Student: The target is a VapC45 PIN-like domain-containing protein from Alphaproteobacteria, and the binder is a nanobody modelled against a helix and its neighbouring loops.

Target sequence: MKVLFDNCTSPLMATTLNGFIEPQGHQAIHLRSLPLSHPTDVEWIEYLAASGDEWLVITGDQRIRRNKAEARAFRLAKLRGVVLDAAYQKTPMNRCCAVLVHQWPNLHETMLRFDPPIMLEMGINFKGRFRQLGV

Starting nanobody: QVQLVESGGGMVQPGGSLRLSCAASGFTFSDYAVSWVRRAPGKGPEWVSVILSERGTTSYADSVEGRFTISRDNAKNTLYLQMNSLKPEDTALYYCARPNYSDSSRPTFYWGQGTQVTVSS

The predicted pose of the binder on its target:
């Protein structure tokens, strides 16, 4: 599985998760590492659809869900997504990374049980469930 | 109904150039990202380049960047690949591809039959 962190997230979260999941045959990258110049959300979603890979998108805001064009592109691309709860924005990065790494096995297993398109919310806690969002 | 037909392949010496075309029909061409993918002998598919639908934003594999140029003519429903400075390792069957958005569980693609490019000294 390939994980993409959007521009609303720190590249450090992508680097940290990649270090944990790469030995398992997964990959995490940040949007700025894509070979696209200043893409709109519709554009990078379309790029992922054309890649032939299975993607999980991690985003820091609700923009994809609220914007009609972005939501439609997300659904057509059959993407999986996670919205990080707003508390992540005010949480020290080491804790954000710790929760992310700790929750990865559960997040990955949960994502495999649902058919795309799917959007979940992930809270800033080590034992939280994922809440399904409309997309 | 969705049809993609590649053409323009051939034999060329190292350092040479070719221009590939892909004629598209059976869908609204301008609404889709379209890609070039190649399959070298004994290898799996390798993504070469993509051109997106809205602004025509392009992206290239590292192995071809600076040598290949993808373009599209939406009025003619045609995708192009201009290949310059060709190398023996560019020898492959070249396909154009379009995402199949109707697959609910896996990304799949519509493909053409391919056009052979052979680069040999």
């Amino acid at each position: 599985m390939k994980v993409l962190f959007d521009n609303c997230t720190s590249p450090l979260m992508a680097t940290t998760l990649n270090g944990f999941i790469e030995p398992q045959g997964h990959q995490a990258i940040h949007l700025r590492s894509l070979p696209l110049s200043h893409p709109t959300d519709v554009e990078w979603i379309e790029y992922l659809a054309a890649s032939g890979d299975e993607w999980l998108v991690i985003t820091g805001d609700q923009r994809i869900r609220r914007n009609k064009a972005e939501a439609r592109a997300f659904r057509l691309a059959k993407l999986r997504g996670v919205v990080l709860d707003a508390a992540y924005q005010k949480t020290p990065m080491n804790r954000c990374c710790a929760v992310l790494v700790h929750q990865w096995p559960n997040l990955h297993e949960t994502m495999l049980r649902f058919d795309p398109p799917i959007m979940l919310e992930m809270g800033i806690n080590f034992k939280g469930r994922f809440r399904q969002l409309g997309v | 109904q969705v049809q993609l037909v590649e053409s323009g392949g051939g034999m060329v010496q190292p350092g040479g150039s070719l221009r590939l075309s892909c004629a598209a029909s059976g869908f609204t061409f301008s609404d889709y990202a379209v890609s070039w993918v190649r399959r070298a002998p004994g290898k799996g598919p390798e993504w070469v380049s993509v051109i997106l639908s809205e602004r025509g934003t392009t992206s290239y594999a590292d192995s071809v960047e600076g040598r290949f140029t993808i373009s599209r003519d939406n009025a003619k429903n045609t995708l192009y690949l201009q290949m310059n400075s060709l190398k023996p390792e560019d020898t492959a069957l070249y396909y154009c591809a379009r995402p199949n958005y109707s697959d609910s569980s896996r990304p799949t693609f519509y493909w053409g039959q391919g056009t052979q490019v052979t680069v040999s000294s």

How do they meet?

Tutor: Numbering runs sequentially along each chain, without an antibody scheme. The binder's CDR2 loop covers target E43, E46 and Y47 on the helix, CDR1 also reaches E46, and CDR3 lies over the helix's end, around target A50 and G52. These structures, and every gain, loss or neutral effect we discuss, are computational estimates rather than measurements.

Student: Let's call the best design so far the parent sequence. What does the binder substitution L52K do?

Tutor: Predicted binding is much weaker. In CDR2, L52 rests against target E43, E46 and Y47, whereas the lysine design has no reliable bound arrangement. Lysine might seem suited to glutamates, but leucine probably fits against their hydrocarbon stems and the tyrosine ring, where burying a charge is costly.

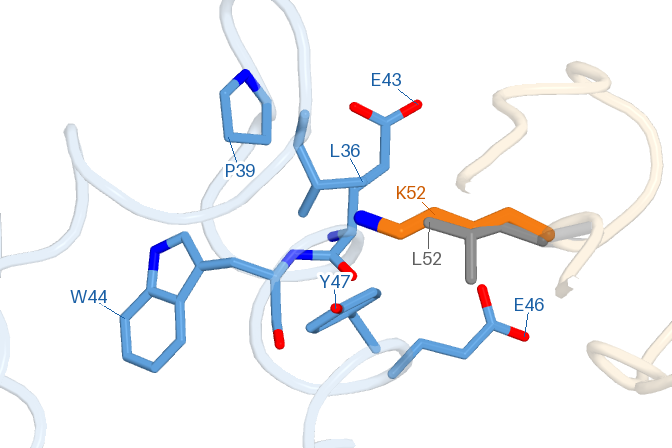
L52K laid onto the parent's pose, with the old side chain gray, the new one orange and target residues, including E43, E46 and Y47, blue. The close-ups each come from a single predicted structure, whose polar contacts are dashed; some don't hold up in repeat predictions, and the text doesn't count them.

Student: What about A33K in CDR1?

Tutor: It also makes predicted binding far weaker. Binder A33 touches target E46 and hydrogen-bonds to it through the backbone. With lysine, the nanobody cannot be placed confidently, perhaps because there is too little room for a long side chain.

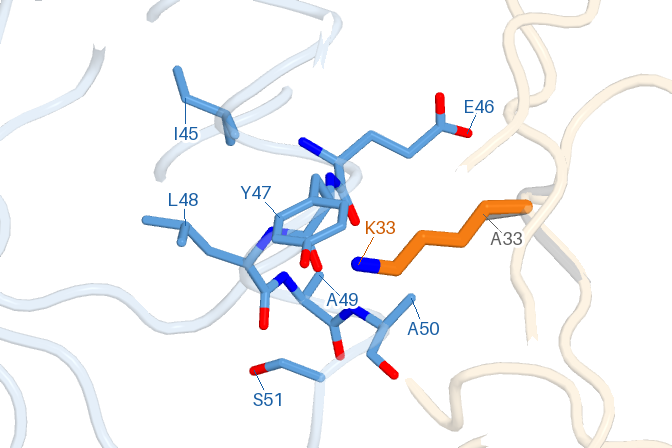
A33K laid onto the parent's pose, near target E46, Y47 and A50.

Student: And Y32F, next door?

Tutor: Predicted binding is about the same, so the parent sequence stays. Either ring only grazes target E46, suggesting that the hydroxyl contributes little. A contact between binder P107 and target E54 disappears without evident cost.

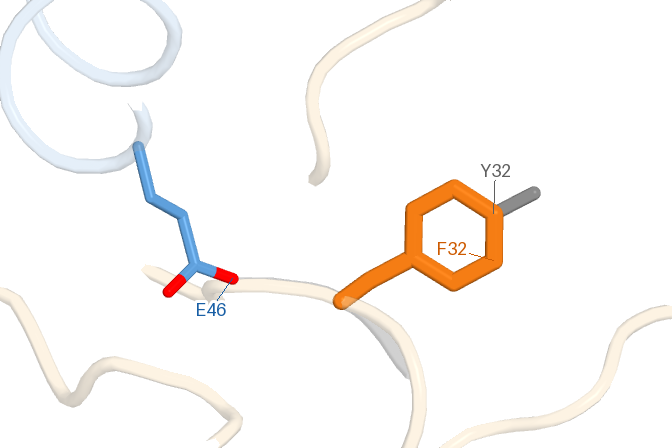
Y32F beside target E46.

Student: How does T57S fare in CDR2?

Tutor: It leaves predicted binding essentially unchanged and is not kept. Threonine hydrogen-bonds to target E43, while serine hardly reaches it, so that bond seems to be worth little.

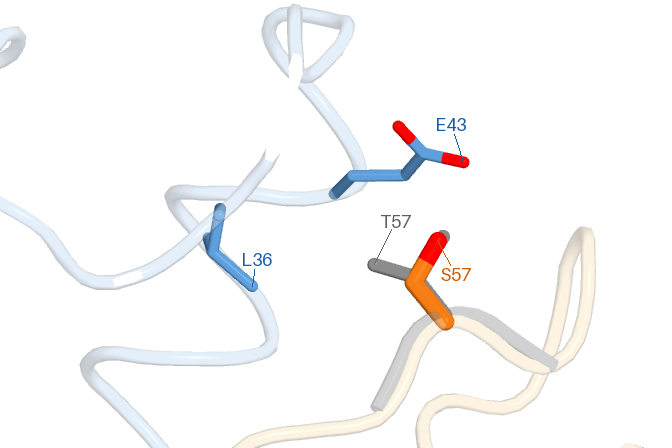
T57S with target L36 and E43.

Student: Suppose the binder takes V34I, E54D and P107R together.

Tutor: Predicted binding is stronger, and this design becomes the parent sequence. Position 34 in CDR1 has no lasting target contact with either residue. In CDR2, binder E54 skims target T40, V42 and E46, while its replacement sits near the like charge of target E43, which looks unfavorable.

In CDR3, P107 lies against target G52 and E54. Arginine instead touches target K78 and hydrogen-bonds to the backbone of target L48, A49, S51, D53 and A77. The end of a helix exposes carbonyl oxygens, which suit arginine's hydrogen-bond donors.

Elsewhere, binder S35 gains a bond to the backbone of target A50, binder S59 meets target Y47, and the backbone of binder S104 bonds to target K78. Binder T57 loses its bond to target E43. Arginine is a plausible source of the gain, but this design cannot separate the substitutions.

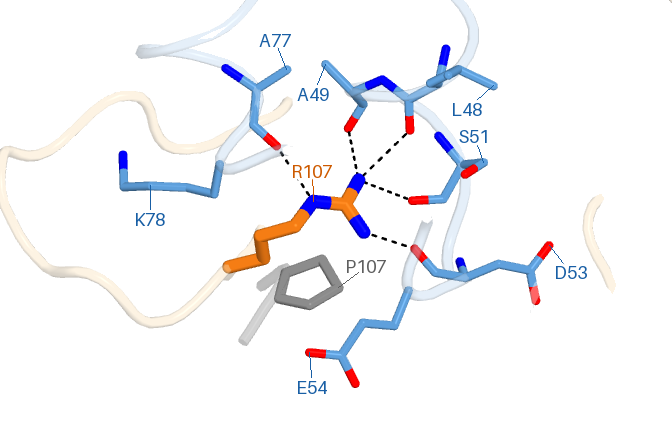
P107R among target L48, A49, S51, D53, A77 and K78.

Student: What happens with L52D on this parent sequence?

Tutor: Much weaker binding is predicted, with no dependable placement of the nanobody. Aspartate removes leucine's hydrophobic surface from target E43, E46 and Y47, and is probably repelled by the glutamates too.

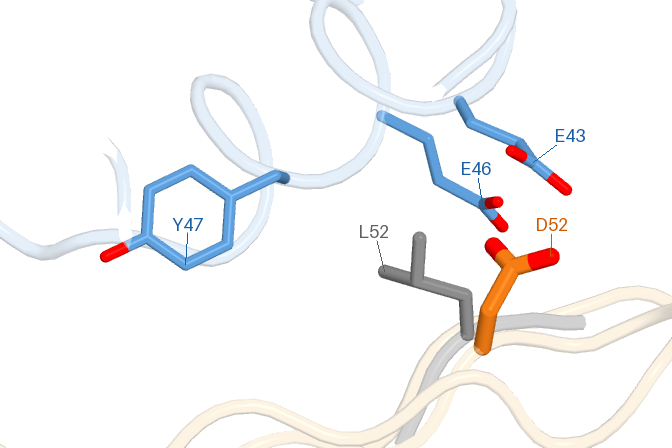
L52D laid onto the parent's pose, with target E43, E46 and Y47.

Student: And I34V, restoring the original valine?

Tutor: There is no appreciable change in predicted binding, and I34 stays. Neither residue keeps contact with the target. The earlier gain therefore probably comes from E54D, P107R or both.

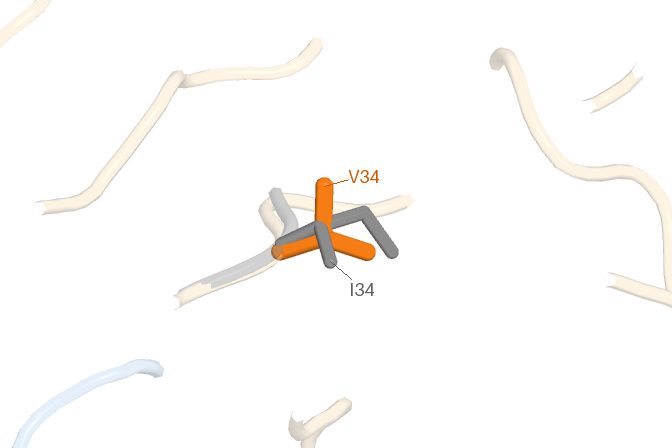
I34V, with no target residue close enough to be drawn.

Student: What does F29V do in CDR1?

Tutor: It gives stronger predicted binding and is carried forward. Neither side chain consistently touches the target. Binder D54 is no longer close to target E43, but binder A33 also loses its contacts with target E46. A shift in the loops is possible, though the contacts do not clearly explain the gain.

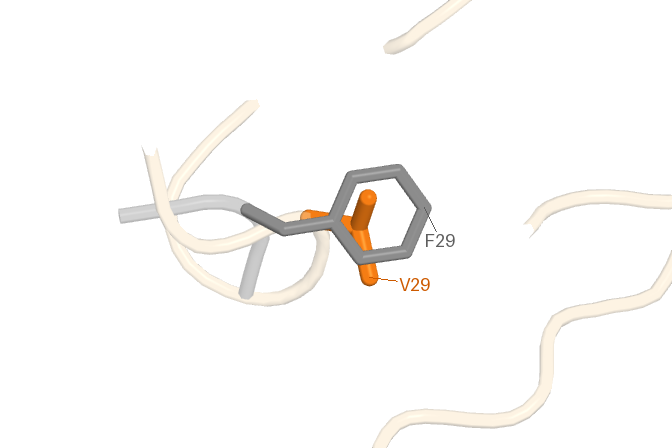
F29V, with no target residue near enough to appear.

Student: How about S104Y in CDR3?

Tutor: Predicted binding is weaker, so serine stays. Its backbone hydrogen-bonds to target K78, whereas tyrosine finds no steady partner. Binder R107 also gains a salt bridge with target E54 while losing its bonds to the backbone of target L48 and A49. The bulky ring may rearrange the loop, at a cost the salt bridge does not repay.

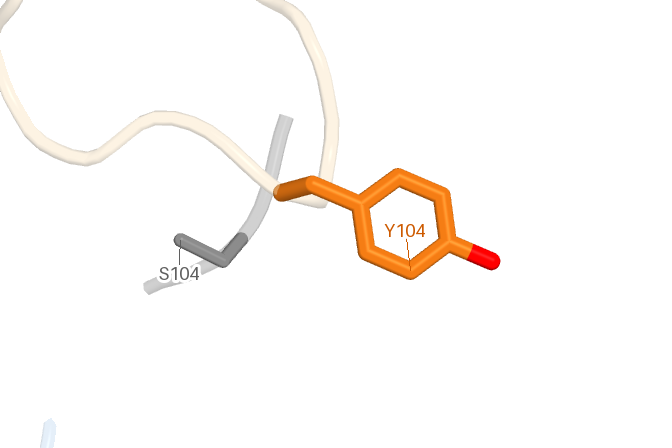
S104Y, with no target residue within drawing distance.

Student: What comes of S53D in the binder's CDR2?

Tutor: This design is predicted to bind far more weakly. Binder S53 hydrogen-bonds to target E46 through both backbone and side chain, and no trustworthy complex emerges with aspartate. Replacing a hydroxyl donor with a negative charge probably turns attraction into repulsion.

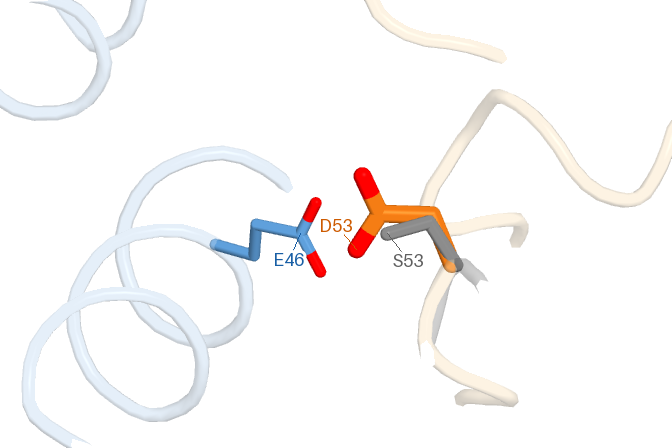
S53D laid onto the parent's pose, beside target E46.

Student: What if L52N, T58I and R107L are combined?

Tutor: Predicted binding becomes much weaker, and the bound arrangement is uncertain. In the parent sequence, L52 covers target E43, E46 and Y47, while T58, also in CDR2, only brushes target P35 and L36. Binder R107 bonds to the backbone of target L48, A49, D53 and A77. A leucine side chain cannot make those bonds, and asparagine makes position 52 polar. Either could hurt, but no single substitution can be blamed.

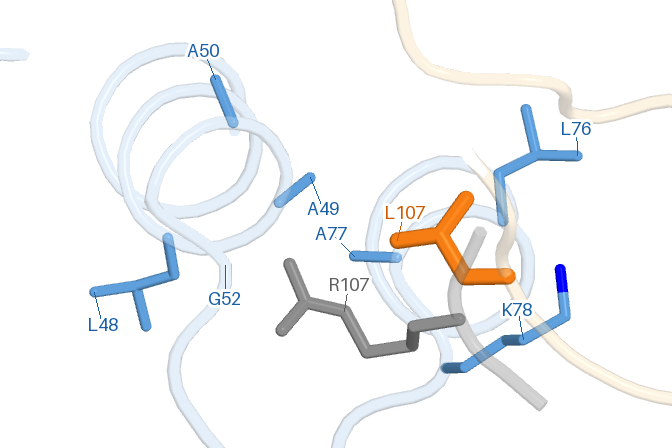
R107L laid onto the parent's pose, near target L48, A49, A77 and K78.

Student: What is the effect of T57L?

Tutor: Stronger binding is predicted, making this the new parent sequence. Threonine, which by this stage has regained its hydrogen bond to target E43, gives way to a leucine nestled against target P39 and E43. Since serine loses that bond at little cost, the likely benefit here is added nonpolar contact with the proline ring and glutamate stem.

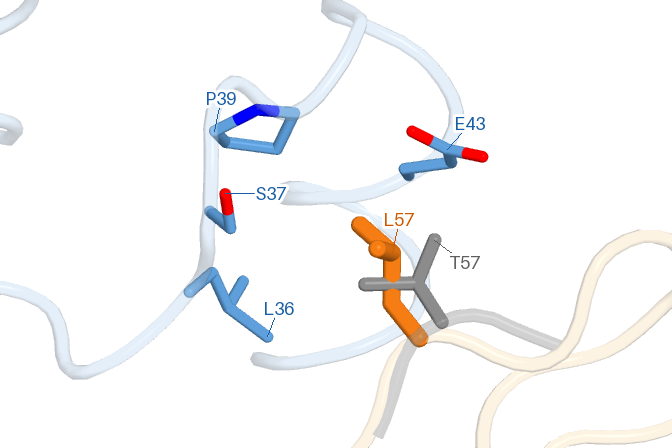
T57L with target L36, S37, P39 and E43.

Student: How does L52K behave in this background?

Tutor: Predicted binding is again far weaker. Leucine still sits against target E43, E46 and Y47 in the parent sequence, and lysine leaves no convincing placement. The accumulated substitutions apparently do not make a charge tolerable here.

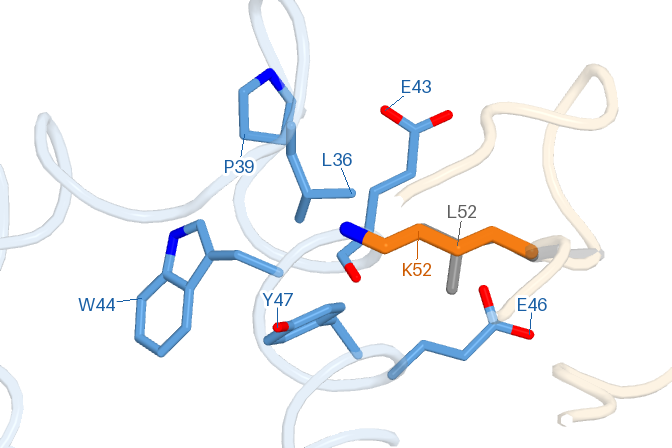
L52K laid onto the updated parent's pose, near target E43, E46 and Y47.

Student: And L52E?

Tutor: That too is much weaker in predicted binding, with no well-defined complex. Glutamate reaches farther than aspartate, but would still replace leucine's nonpolar contact with a negative charge beside target E43 and E46.

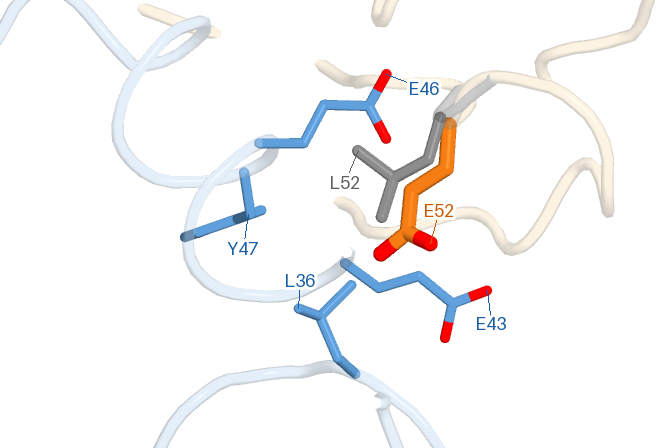
L52E laid onto the parent's pose, with target L36, E43, E46 and Y47.

Student: What about R55T in CDR2?

Tutor: Predicted binding is weaker, so arginine stays. Binder R55 lies along target E43, forms a salt bridge with it and hydrogen-bonds to the backbone of target H38. Threonine offers just a hydrogen bond to E43, suggesting that arginine's reach and charge are useful here.

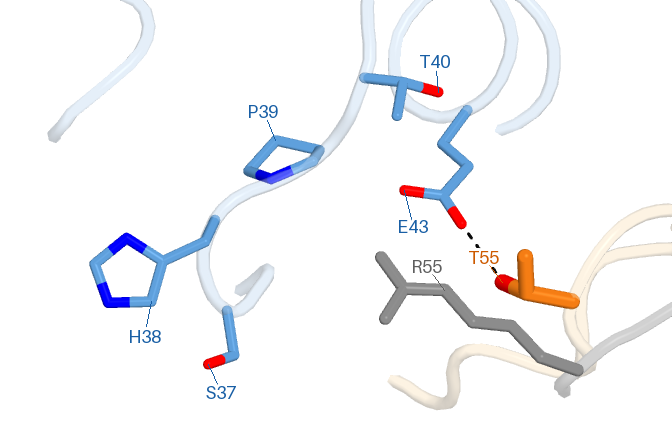
R55T near target H38, P39 and E43.

Student: How does L52R turn out?

Tutor: The prediction is far weaker binding. Leucine's fit against target E43, E46 and Y47 gives way to an uncertain arrangement. Although arginine pairs with E43 from binder position 55, position 52 seems to need a compact hydrophobic group.

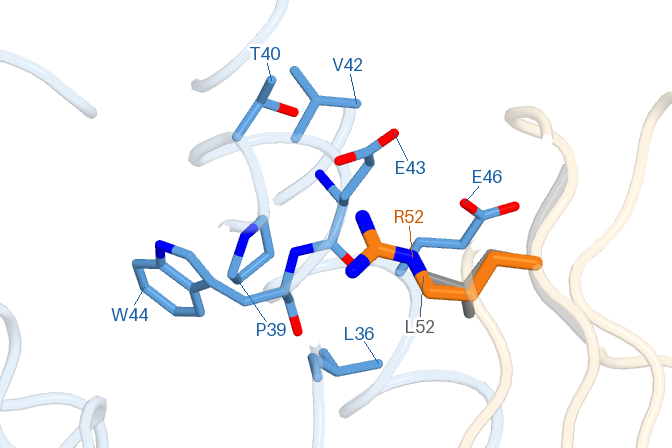
L52R laid onto the parent's pose, near target P39, E43, W44 and E46.

Student: Which design is best overall?

Tutor: The one carrying F29V, V34I, E54D, T57L and P107R. Its predicted binding is much stronger than the starting nanobody's, and its interface is modelled with confidence.

Final nanobody: QVQLVESGGGMVQPGGSLRLSCAASGFTVSDYAISWVRRAPGKGPEWVSVILSDRGLTSYADSVEGRFTISRDNAKNTLYLQMNSLKPEDTALYYCARPNYSDSSRRTFYWGQGTQVTVSS

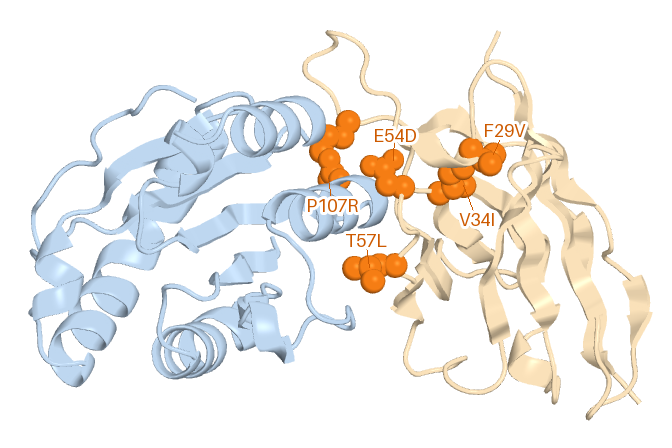
The whole final complex, with the target pale blue, the binder pale orange and side chains that differ from the start as orange spheres.

Student: So what does this target want from a binder?

Tutor: The predictions favor a CDR2 that combines hydrophobic contact with well-placed polar groups. That means leucine at 52 against target E43, E46 and Y47, leucine at 57 against target P39 and E43, a small donor such as serine at 53 for target E46, and arginine at 55 for target E43.

In CDR3, the favored designs keep serine at 104 and carry arginine at 107, bonding to target backbone near the helix's end, though its contribution is never isolated. Binder P99 and F109 cover target A50, but are untested. In CDR1, the predictions favor alanine over lysine at 33 and, for unclear reasons, valine over phenylalanine at 29.

They disfavor either charge at binder position 52, aspartate at 53, threonine at 55 and tyrosine at 104. Even on this acidic helix, a positive charge appears useful only where it has room and does not displace a hydrophobic contact.